# Designing a minibinder against an integron gene cassette protein

The target was a bacterial integron gene cassette protein, and the site was a largely helical patch facing the β-sheet of an 80-residue minibinder.

Target sequence: MVSKFYSVNMDERQRLSEYVHLPVAVNVLQGIANGVYQNNEILRLEAQLKSQVAGTAFYIISRALILAESKGFINTDKIREKPTKPLTDKDLVYIGELYAGHVNSEIRENRDWPLEEVYSCRRRVLKALEASNEYQIVLWAAKRRKKEKQ

Starting binder: MKINIKIKTEGDEIVITLRLITDDGDVVYLIAFVDRKTKEILEKYFYAEPGSKNYNPETLIELYKELLEDIIKEVIKKLN

Predicted starting complex, target first:
């Protein structure tokens, strides 16, 4: 579903592995997965990780979240297994863009969508997943991809 | 100063997009999700195009927020 928008960067993954298991990183990442985090915690974690991975804060933190989830360092108990409503094809494209680490302005440009369509997808997806933020959408995608490989 | 208004029905909601273009060429949006029956604003988003010579996007939003909110109220009144 989302596989063609992002390939795994193995060098990034290896470099991140030195940090995402550390208790301070796990605590921040678990807070994000629970929908409970503060901006200063995100900025501090980003600062630690930006020497290892280039990109926006959203790209860097979402890469860390995906790795931490795959390694079992965080749990996704607060992330629904199944949406409360069916997701449209555009919703799935939007989720794939977030999973690839793209922010809303990049999604607008990459897909050549009207700005309101990006925000409509965001609103629909957050409601369907009962998610508080885009990071929880990324984790839903990561969780789903893991199940599809099983 | 120029404003473009786009209105779209999306299920039980009306999506209203205001696009404000300043005399300096800066662009600020308000996107509002409105309940079709009650006409209440359910959620709204502000966005400013990057690249302003004078202001970062957050400052542009703050400068035009009240104006955009006044305009959206007038647009909603005309939906009746």

The target offered nonpolar surface at Leu115 and Tyr119, negative charge at Glu116 and Glu117, and positive charge at Arg108, Arg122, Arg123, Arg124 and Lys127. Every residue numbered above 100 below is the target's, and the rest are the binder's.

All structures and changes in binding described here were predicted by computation, not observed in experiments. Each trial modified the best design so far, called the working design, and was compared with it.

## 1. E10Q and E49D

Binder Glu10 hydrogen-bonded to target Ser120 and formed a salt bridge with Arg124, but lay near the like-charged Glu117. Glu49 paired with Arg108. Together the changes were predicted to be neutral and were not kept. Gln10 retained the hydrogen bond and Asp49 the salt bridge. Losing the attraction to Arg124 may have been offset by relief from Glu117.

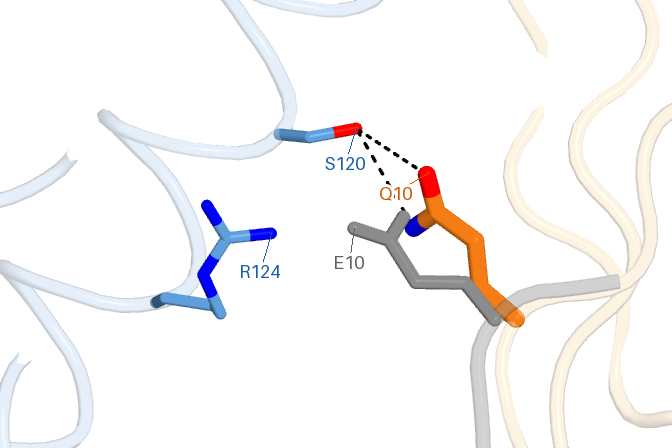
E10Q is shown with the old side chain in gray, the new one in orange, and target Ser120 and Arg124 in blue. Throughout, dashed lines are the polar contacts of just the one model drawn; the text follows the consensus of the predictions, so the two can differ.

## 2. F33N and E49Y

Phe33, on the binder's third strand, lay against target Tyr119, Ser120 and Arg123, while Glu49 paired with Arg108. The variant ranked far worse and could not be placed reliably on the target. Losing aromatic packing, charge pairing or both could have been responsible.

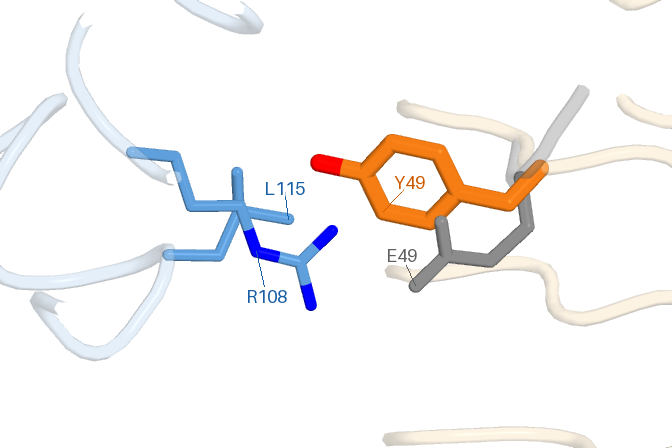
E49Y is overlaid on the earlier design's pose beside target Arg108 and Leu115.

## 3. T17D and Y29F

Binder Thr17 only grazed target Glu116, whereas Tyr29 hydrogen-bonded to Arg108 and rested against Leu115. The modelled interaction became much weaker, with no dependable bound structure. Phenylalanine lacks tyrosine's hydrogen-bonding hydroxyl, and Asp17 may have repelled Glu116.

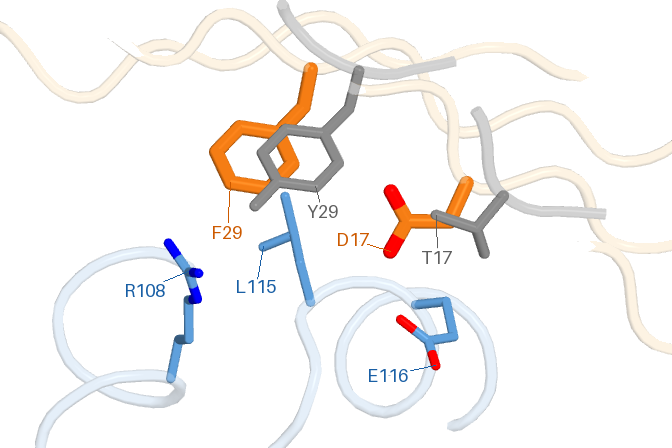
Y29F and T17D appear with target Arg108, Leu115 and Glu116.

## 4. K39L, Y45F, Y47E and I76V

On the binder's fourth strand, Tyr45 contacted target Tyr119 and hydrogen-bonded to Arg122, and Tyr47 touched Ser105 and Leu115. Lys39 and Ile76 made no lasting target contact. The variant ranked about the same and was set aside. Phe45 still met Tyr119, Glu47 packed against Leu115 and hydrogen-bonded to Tyr119, and Glu43 gained a salt bridge to Arg122. The new contacts plausibly compensated for those lost.

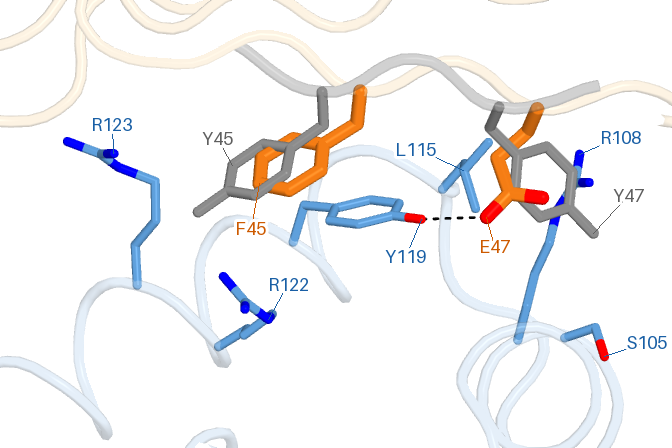
Y47E and Y45F are shown with target Ser105, Arg108, Leu115, Tyr119, Arg122 and Arg123.

## 5. K8Q, Y29K, L42F and E43H

Binder Lys8 paired with target Glu117, and Tyr29 engaged Arg108 and Leu115. Leu42 brushed Arg123, with which Glu43 formed a salt bridge. This combination was predicted to be strongly deleterious, and its binding geometry was uncertain. Removing an acid beside Arg123 while adding a lysine near Arg108 probably suited these arginines poorly.

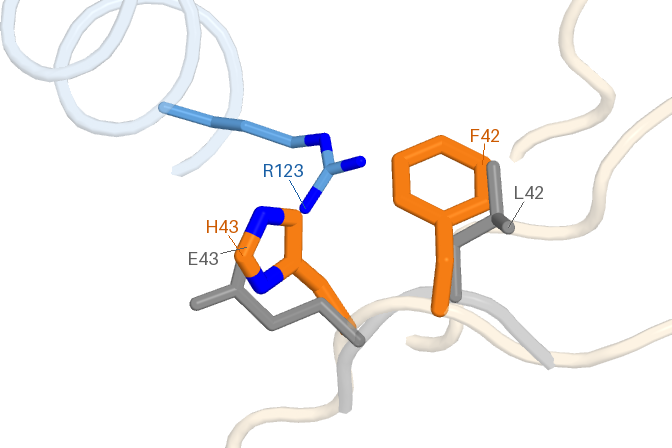
E43H and L42F are superimposed on the earlier design's pose next to target Arg123.

## 6. I31E and E49D

Binder Ile31 nestled among target Leu115, Glu116 and Tyr119, and Glu49 paired with Arg108. The variant underperformed badly in silico, yielding no trustworthy complex. Since E49D had been tolerated in trial 1, I31E was the likelier cause: it put a negative charge against nonpolar surface and near another acid.

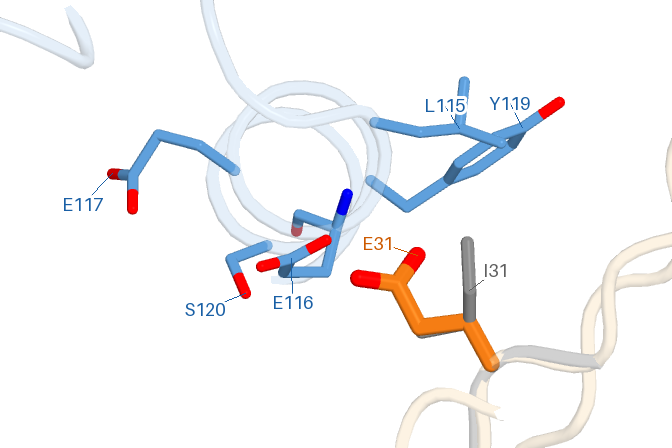
I31E is laid onto the earlier design's pose among target Leu115, Glu116, Glu117, Tyr119 and Ser120.

## 7. K8L, Y45L, Y47L and E49L

Leucine replaced the binder's charge partners for target Glu117 and Arg108, along with the tyrosines that reached Ser105, Leu115, Tyr119 and Arg122. These changes were expected to reduce affinity sharply. No reliable placement emerged, suggesting that hydrophobic side chains alone could not stand in for this set of interactions.

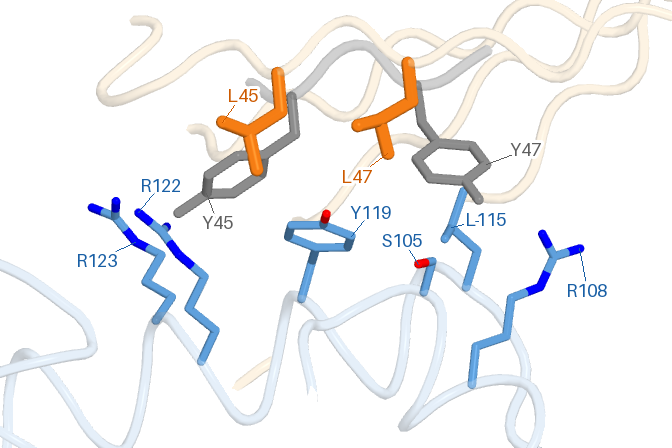
Y47L and Y45L appear beside target Ser105, Arg108, Leu115, Tyr119, Arg122 and Arg123.

## 8. E10D, I31V, Y45Q and Y47R

Binder Glu10 reached target Ser120 and Arg124, while Ile31, Tyr45 and Tyr47 covered the patch around Leu115 and Tyr119. The variant ranked worse, and its contacts could not be assigned with confidence. Arg47 might have been repelled by nearby Arg108, but no single change was isolated.

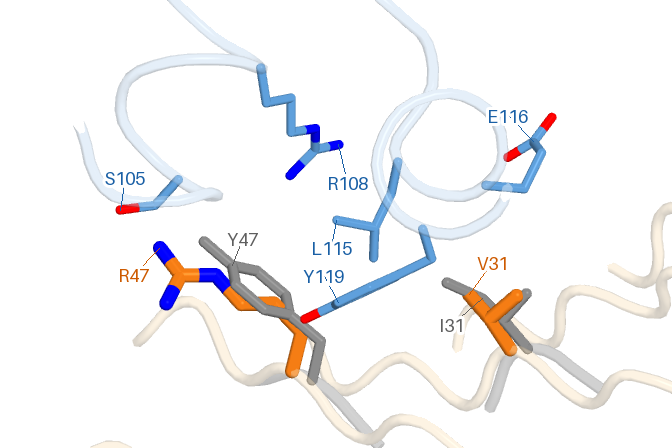
Y47R and I31V are drawn with target Ser105, Arg108, Leu115, Glu116 and Tyr119.

## 9. I31W and L42D

Binder Ile31 fitted against target Leu115, Glu116 and Tyr119, and Leu42 lay just within reach of Arg123. The modelled interaction weakened greatly, leaving no well-defined arrangement. Tryptophan was probably too bulky here, although aspartate, a poor strand former, may also have unsettled the sheet.

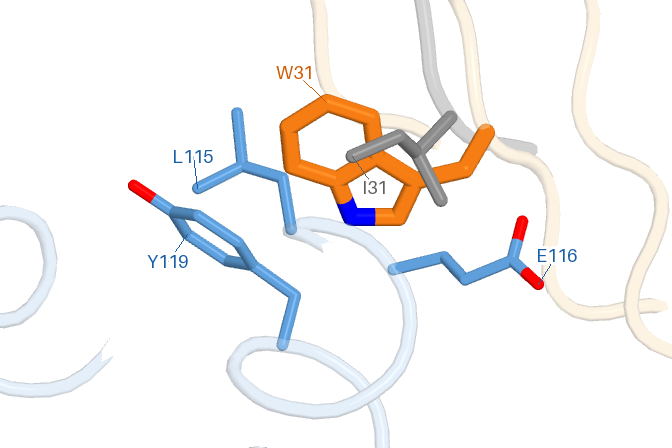
I31W is shown against target Leu115, Glu116 and Tyr119.

## 10. F46P and N56D

Neither Phe46, on the binder's fourth strand, nor Asn56, in a loop, touched the target consistently. The pair was predicted to be neutral, so the starting sequence remained the working design. The replacements also stayed out of contact. Elsewhere, packing was gained at target Glu116 and Arg123 and lost at Ser105. Proline often disrupts strands, and the contacts did not explain why it was tolerated.

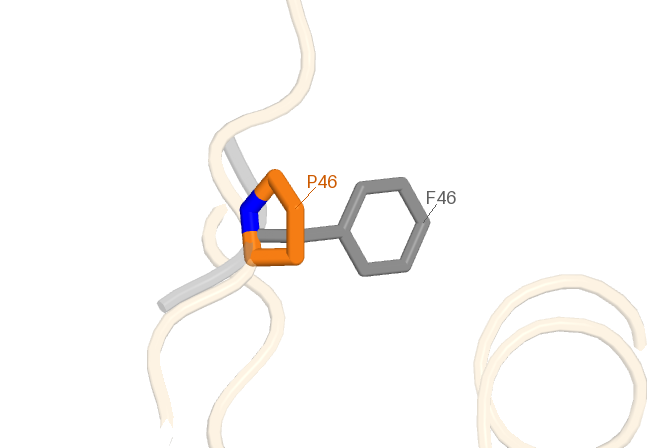
F46P is shown with no target residue near enough to draw.

## 11. Y45N and Y47Q

Binder Tyr45 engaged target Tyr119 and Arg122, and Tyr47 leaned on Ser105 and Leu115. The variant outperformed the working design in silico and replaced it. Asn45 kept contact with Tyr119, Gln47 touched Leu115 and hydrogen-bonded to Tyr119, and Glu43 gained a salt bridge to Arg122. Similar contacts arose in trial 4 without benefit, so they were not the whole explanation. Smaller, uncharged amides may simply have fitted better.

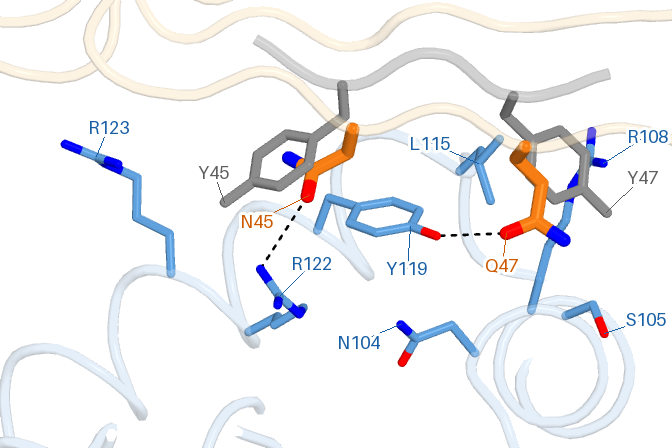
Y47Q and Y45N appear with target Asn104, Ser105, Arg108, Leu115, Tyr119, Arg122 and Arg123.

## 12. R19K, V27I, E69I and I72A

Arg19 and Val27 lay in the binder's sheet and Glu69 and Ile72 in its helix, all without persistent target contact. The changes were predicted to be beneficial, and all were carried forward. None of the new residues engaged the target, although Gln47 now also packed against Tyr119. A subtle adjustment of the fold was possible, but the contacts gave no clear cause.

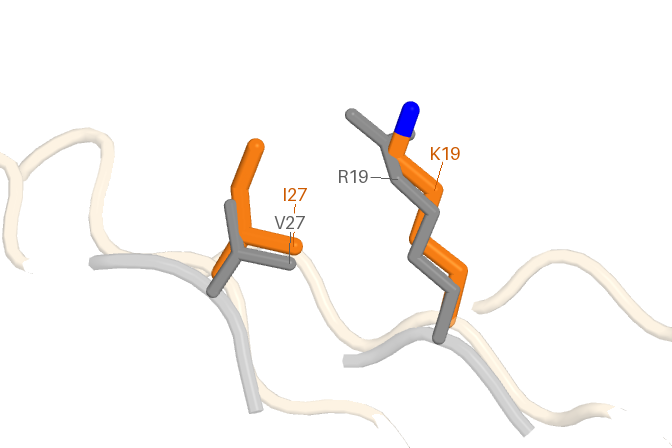
R19K and V27I are shown with no target residue close enough to include.

## 13. E43S and E49L

Binder Glu43 now formed salt bridges with target Arg122 and Arg123, and Glu49 with Arg108. Replacing both acids made the modelled interaction far weaker. Ser43 only skimmed Arg123, Leu49 scarcely reached Ser105 and Arg108, and Tyr29 and Gln47 lost some packing. The loss of charge pairing was the likely reason.

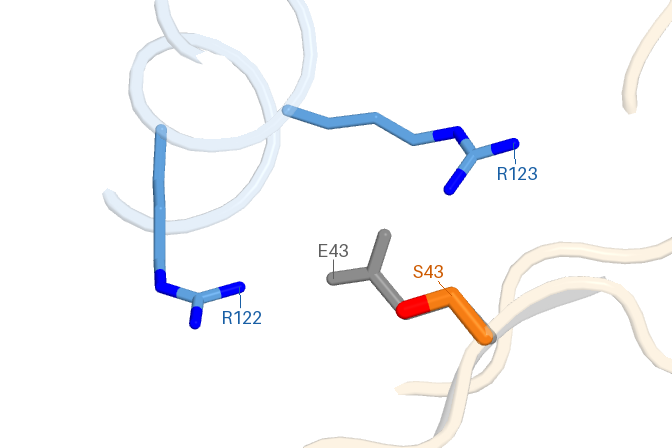
E43S is drawn beside target Arg122 and Arg123.

## 14. L42F and E49K

Binder Leu42 made glancing contact with target Arg123, while Glu49 paired with Arg108. The variant ranked far worse. Phe42 packed against Arg123, but Lys49 made no stable contact. Reversing the charge opposite Arg108 probably outweighed any added packing.

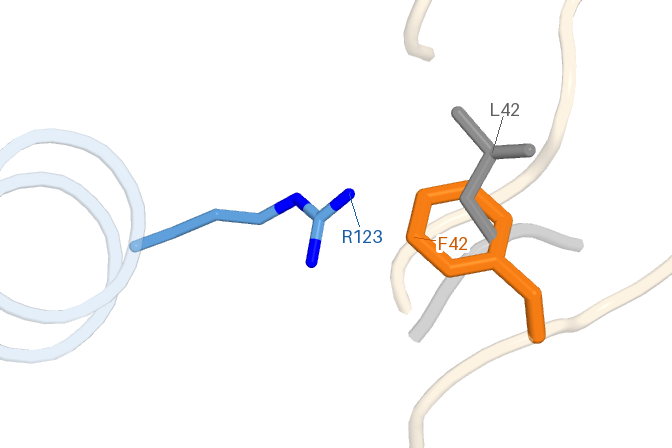
L42F is shown next to target Arg123.

## 15. E43A and F46I

Binder Glu43 bridged target Arg122 and Arg123, and Phe46 by now lightly touched Tyr119. The changes were expected to reduce affinity greatly, and no convincing bound arrangement was found. Because position 46 had earlier accepted even proline, losing the acid at 43 seemed the more probable cause.

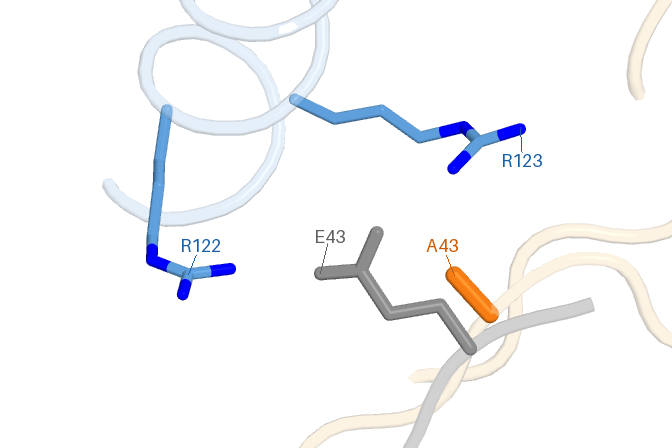
E43A appears with target Arg122 and Arg123.

## 16. Y29W and F33Y

Binder Tyr29 contacted target Arg108 and Leu115, and Phe33 covered Tyr119, Ser120 and Arg123. Enlarging both aromatics was predicted to be highly deleterious. Trp29 kept Leu115 but lost Arg108. Tyr33 hydrogen-bonded to the backbone of Tyr119 but packed only against Arg123, and Lys8 lost its salt bridge to Glu117. The larger side chains may have shifted the sheet out of position.

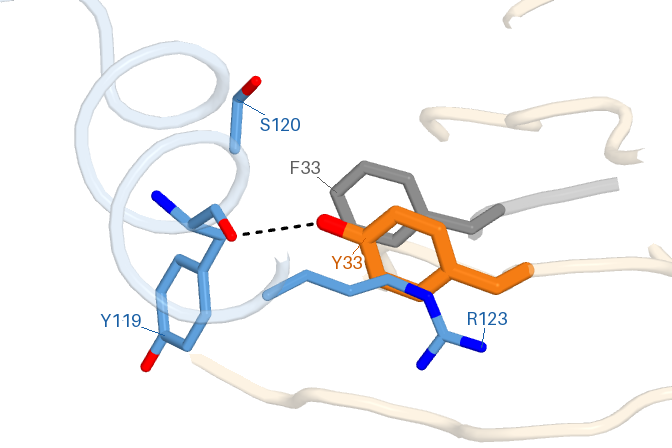
F33Y is shown with target Tyr119, Ser120 and Arg123.

## 17. F33Y and E49D

This trial again altered the binder's ring over target Tyr119, Ser120 and Arg123, and shortened the acid facing Arg108. It underperformed by a wide margin in silico. Asp49 kept its salt bridge, while Tyr33 again traded packing for a backbone hydrogen bond, and Lys8 and Ile31 lost contact with Glu117 and Glu116, respectively. Given the tolerance of E49D in trial 1, the added hydroxyl was the likely problem: a new hydrogen bond need not repay disturbed packing.

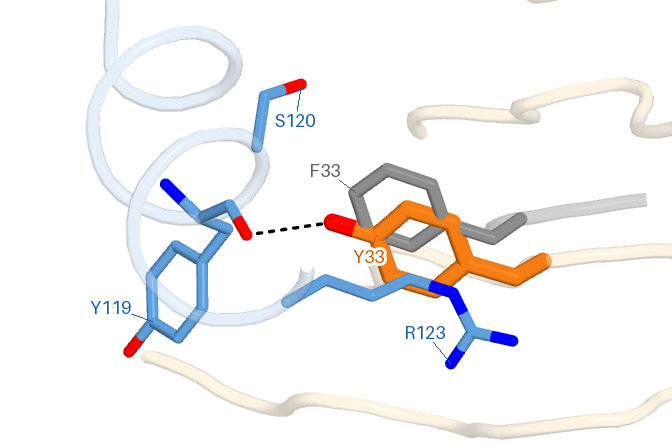
F33Y appears in this variant beside target Tyr119, Ser120 and Arg123.

## 18. K8T and I31V

Lys8, on the binder's first strand, paired with target Glu117, and Ile31 sat among Leu115, Glu116 and Tyr119. The changes were expected to enhance affinity and entered the working design. Val31 kept the same packing partners, while Thr8 only brushed Glu116. Glu10 was no longer close to Glu117 and exchanged its hydrogen bond to Ser120 for a renewed salt bridge with Arg124, and Gln47 gained contact with Ser105. The smaller, strand-favoring residues may have let the sheet settle better, though neither could be credited alone.

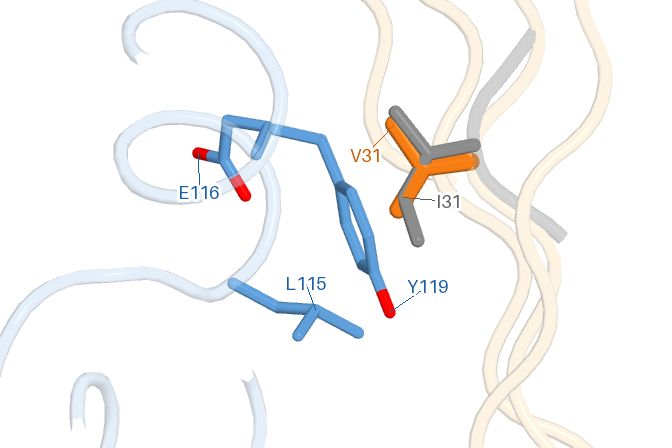
I31V is drawn among target Leu115, Glu116 and Tyr119.

## 19. E10I and F46L

Binder Glu10 paired with target Arg124, and Phe46 grazed Tyr119. The variant ranked far worse and was discarded. Ile10 made only faint contact with Ser120, Leu46 remained marginal, and Gln47 lost its packing against Leu115 and Tyr119. The missing salt bridge probably mattered, although Gln10 had done without it in trial 1, so the loss of polarity at 10 or the disturbance around Gln47 may also have contributed.

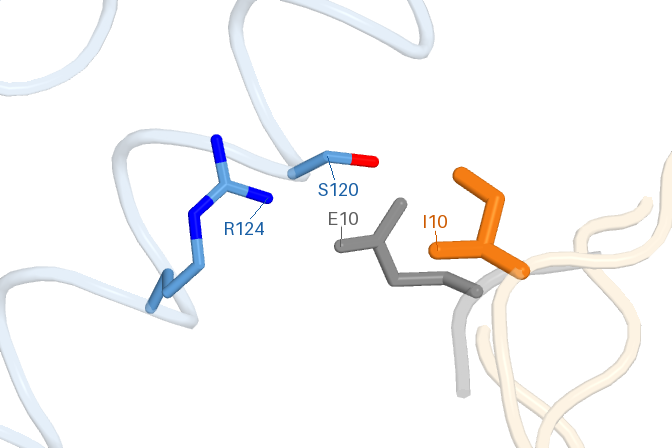
E10I is shown beside target Ser120 and Arg124.

## The final design

The best design came from trial 18 and carried K8T, R19K, V27I, I31V, Y45N, Y47Q, E69I and I72A. It ranked far better than the start, and its interface was predicted with confidence.

Final binder: MKINIKITTEGDEIVITLKLITDDGDIVYLVAFVDRKTKEILEKNFQAEPGSKNYNPETLIELYKELLIDIAKEVIKKLN

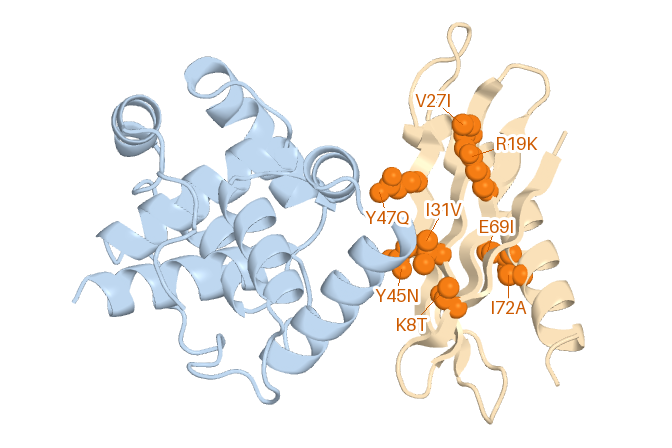
The final complex shows the target in pale blue and the binder in pale orange, with side chains that differ from the start as orange spheres.

## What this target wants from a binder

The predictions favored a closely fitted nonpolar center. Binder position 31 suited a compact, branched side chain, valine or isoleucine, against target Leu115, Glu116 and Tyr119. Position 33 suited phenylalanine over Tyr119, Ser120 and Arg123, and position 29 suited tyrosine, which could both touch Leu115 and hydrogen-bond to Arg108. Positions 45 and 47 did not need aromatic rings, and asparagine with glutamine was the best pair tried.

Around that center, the predictions favored complementary charges: binder Glu43 with target Arg122 and Arg123, an acid at 49 with Arg108, and Glu10 with Arg124. Glu13 paired with Arg123 and Lys127, and Lys6 with Glu116, though neither was varied. The salt bridge from Lys8 was dispensable.

The predictions argued against removing the acids at 43 or 49, putting charge or bulk at 31, replacing the aromatics at 29 or 33 even with close relatives, and making position 10 hydrophobic. Because every trial combined changes, these preferences remain inferences about the individual positions.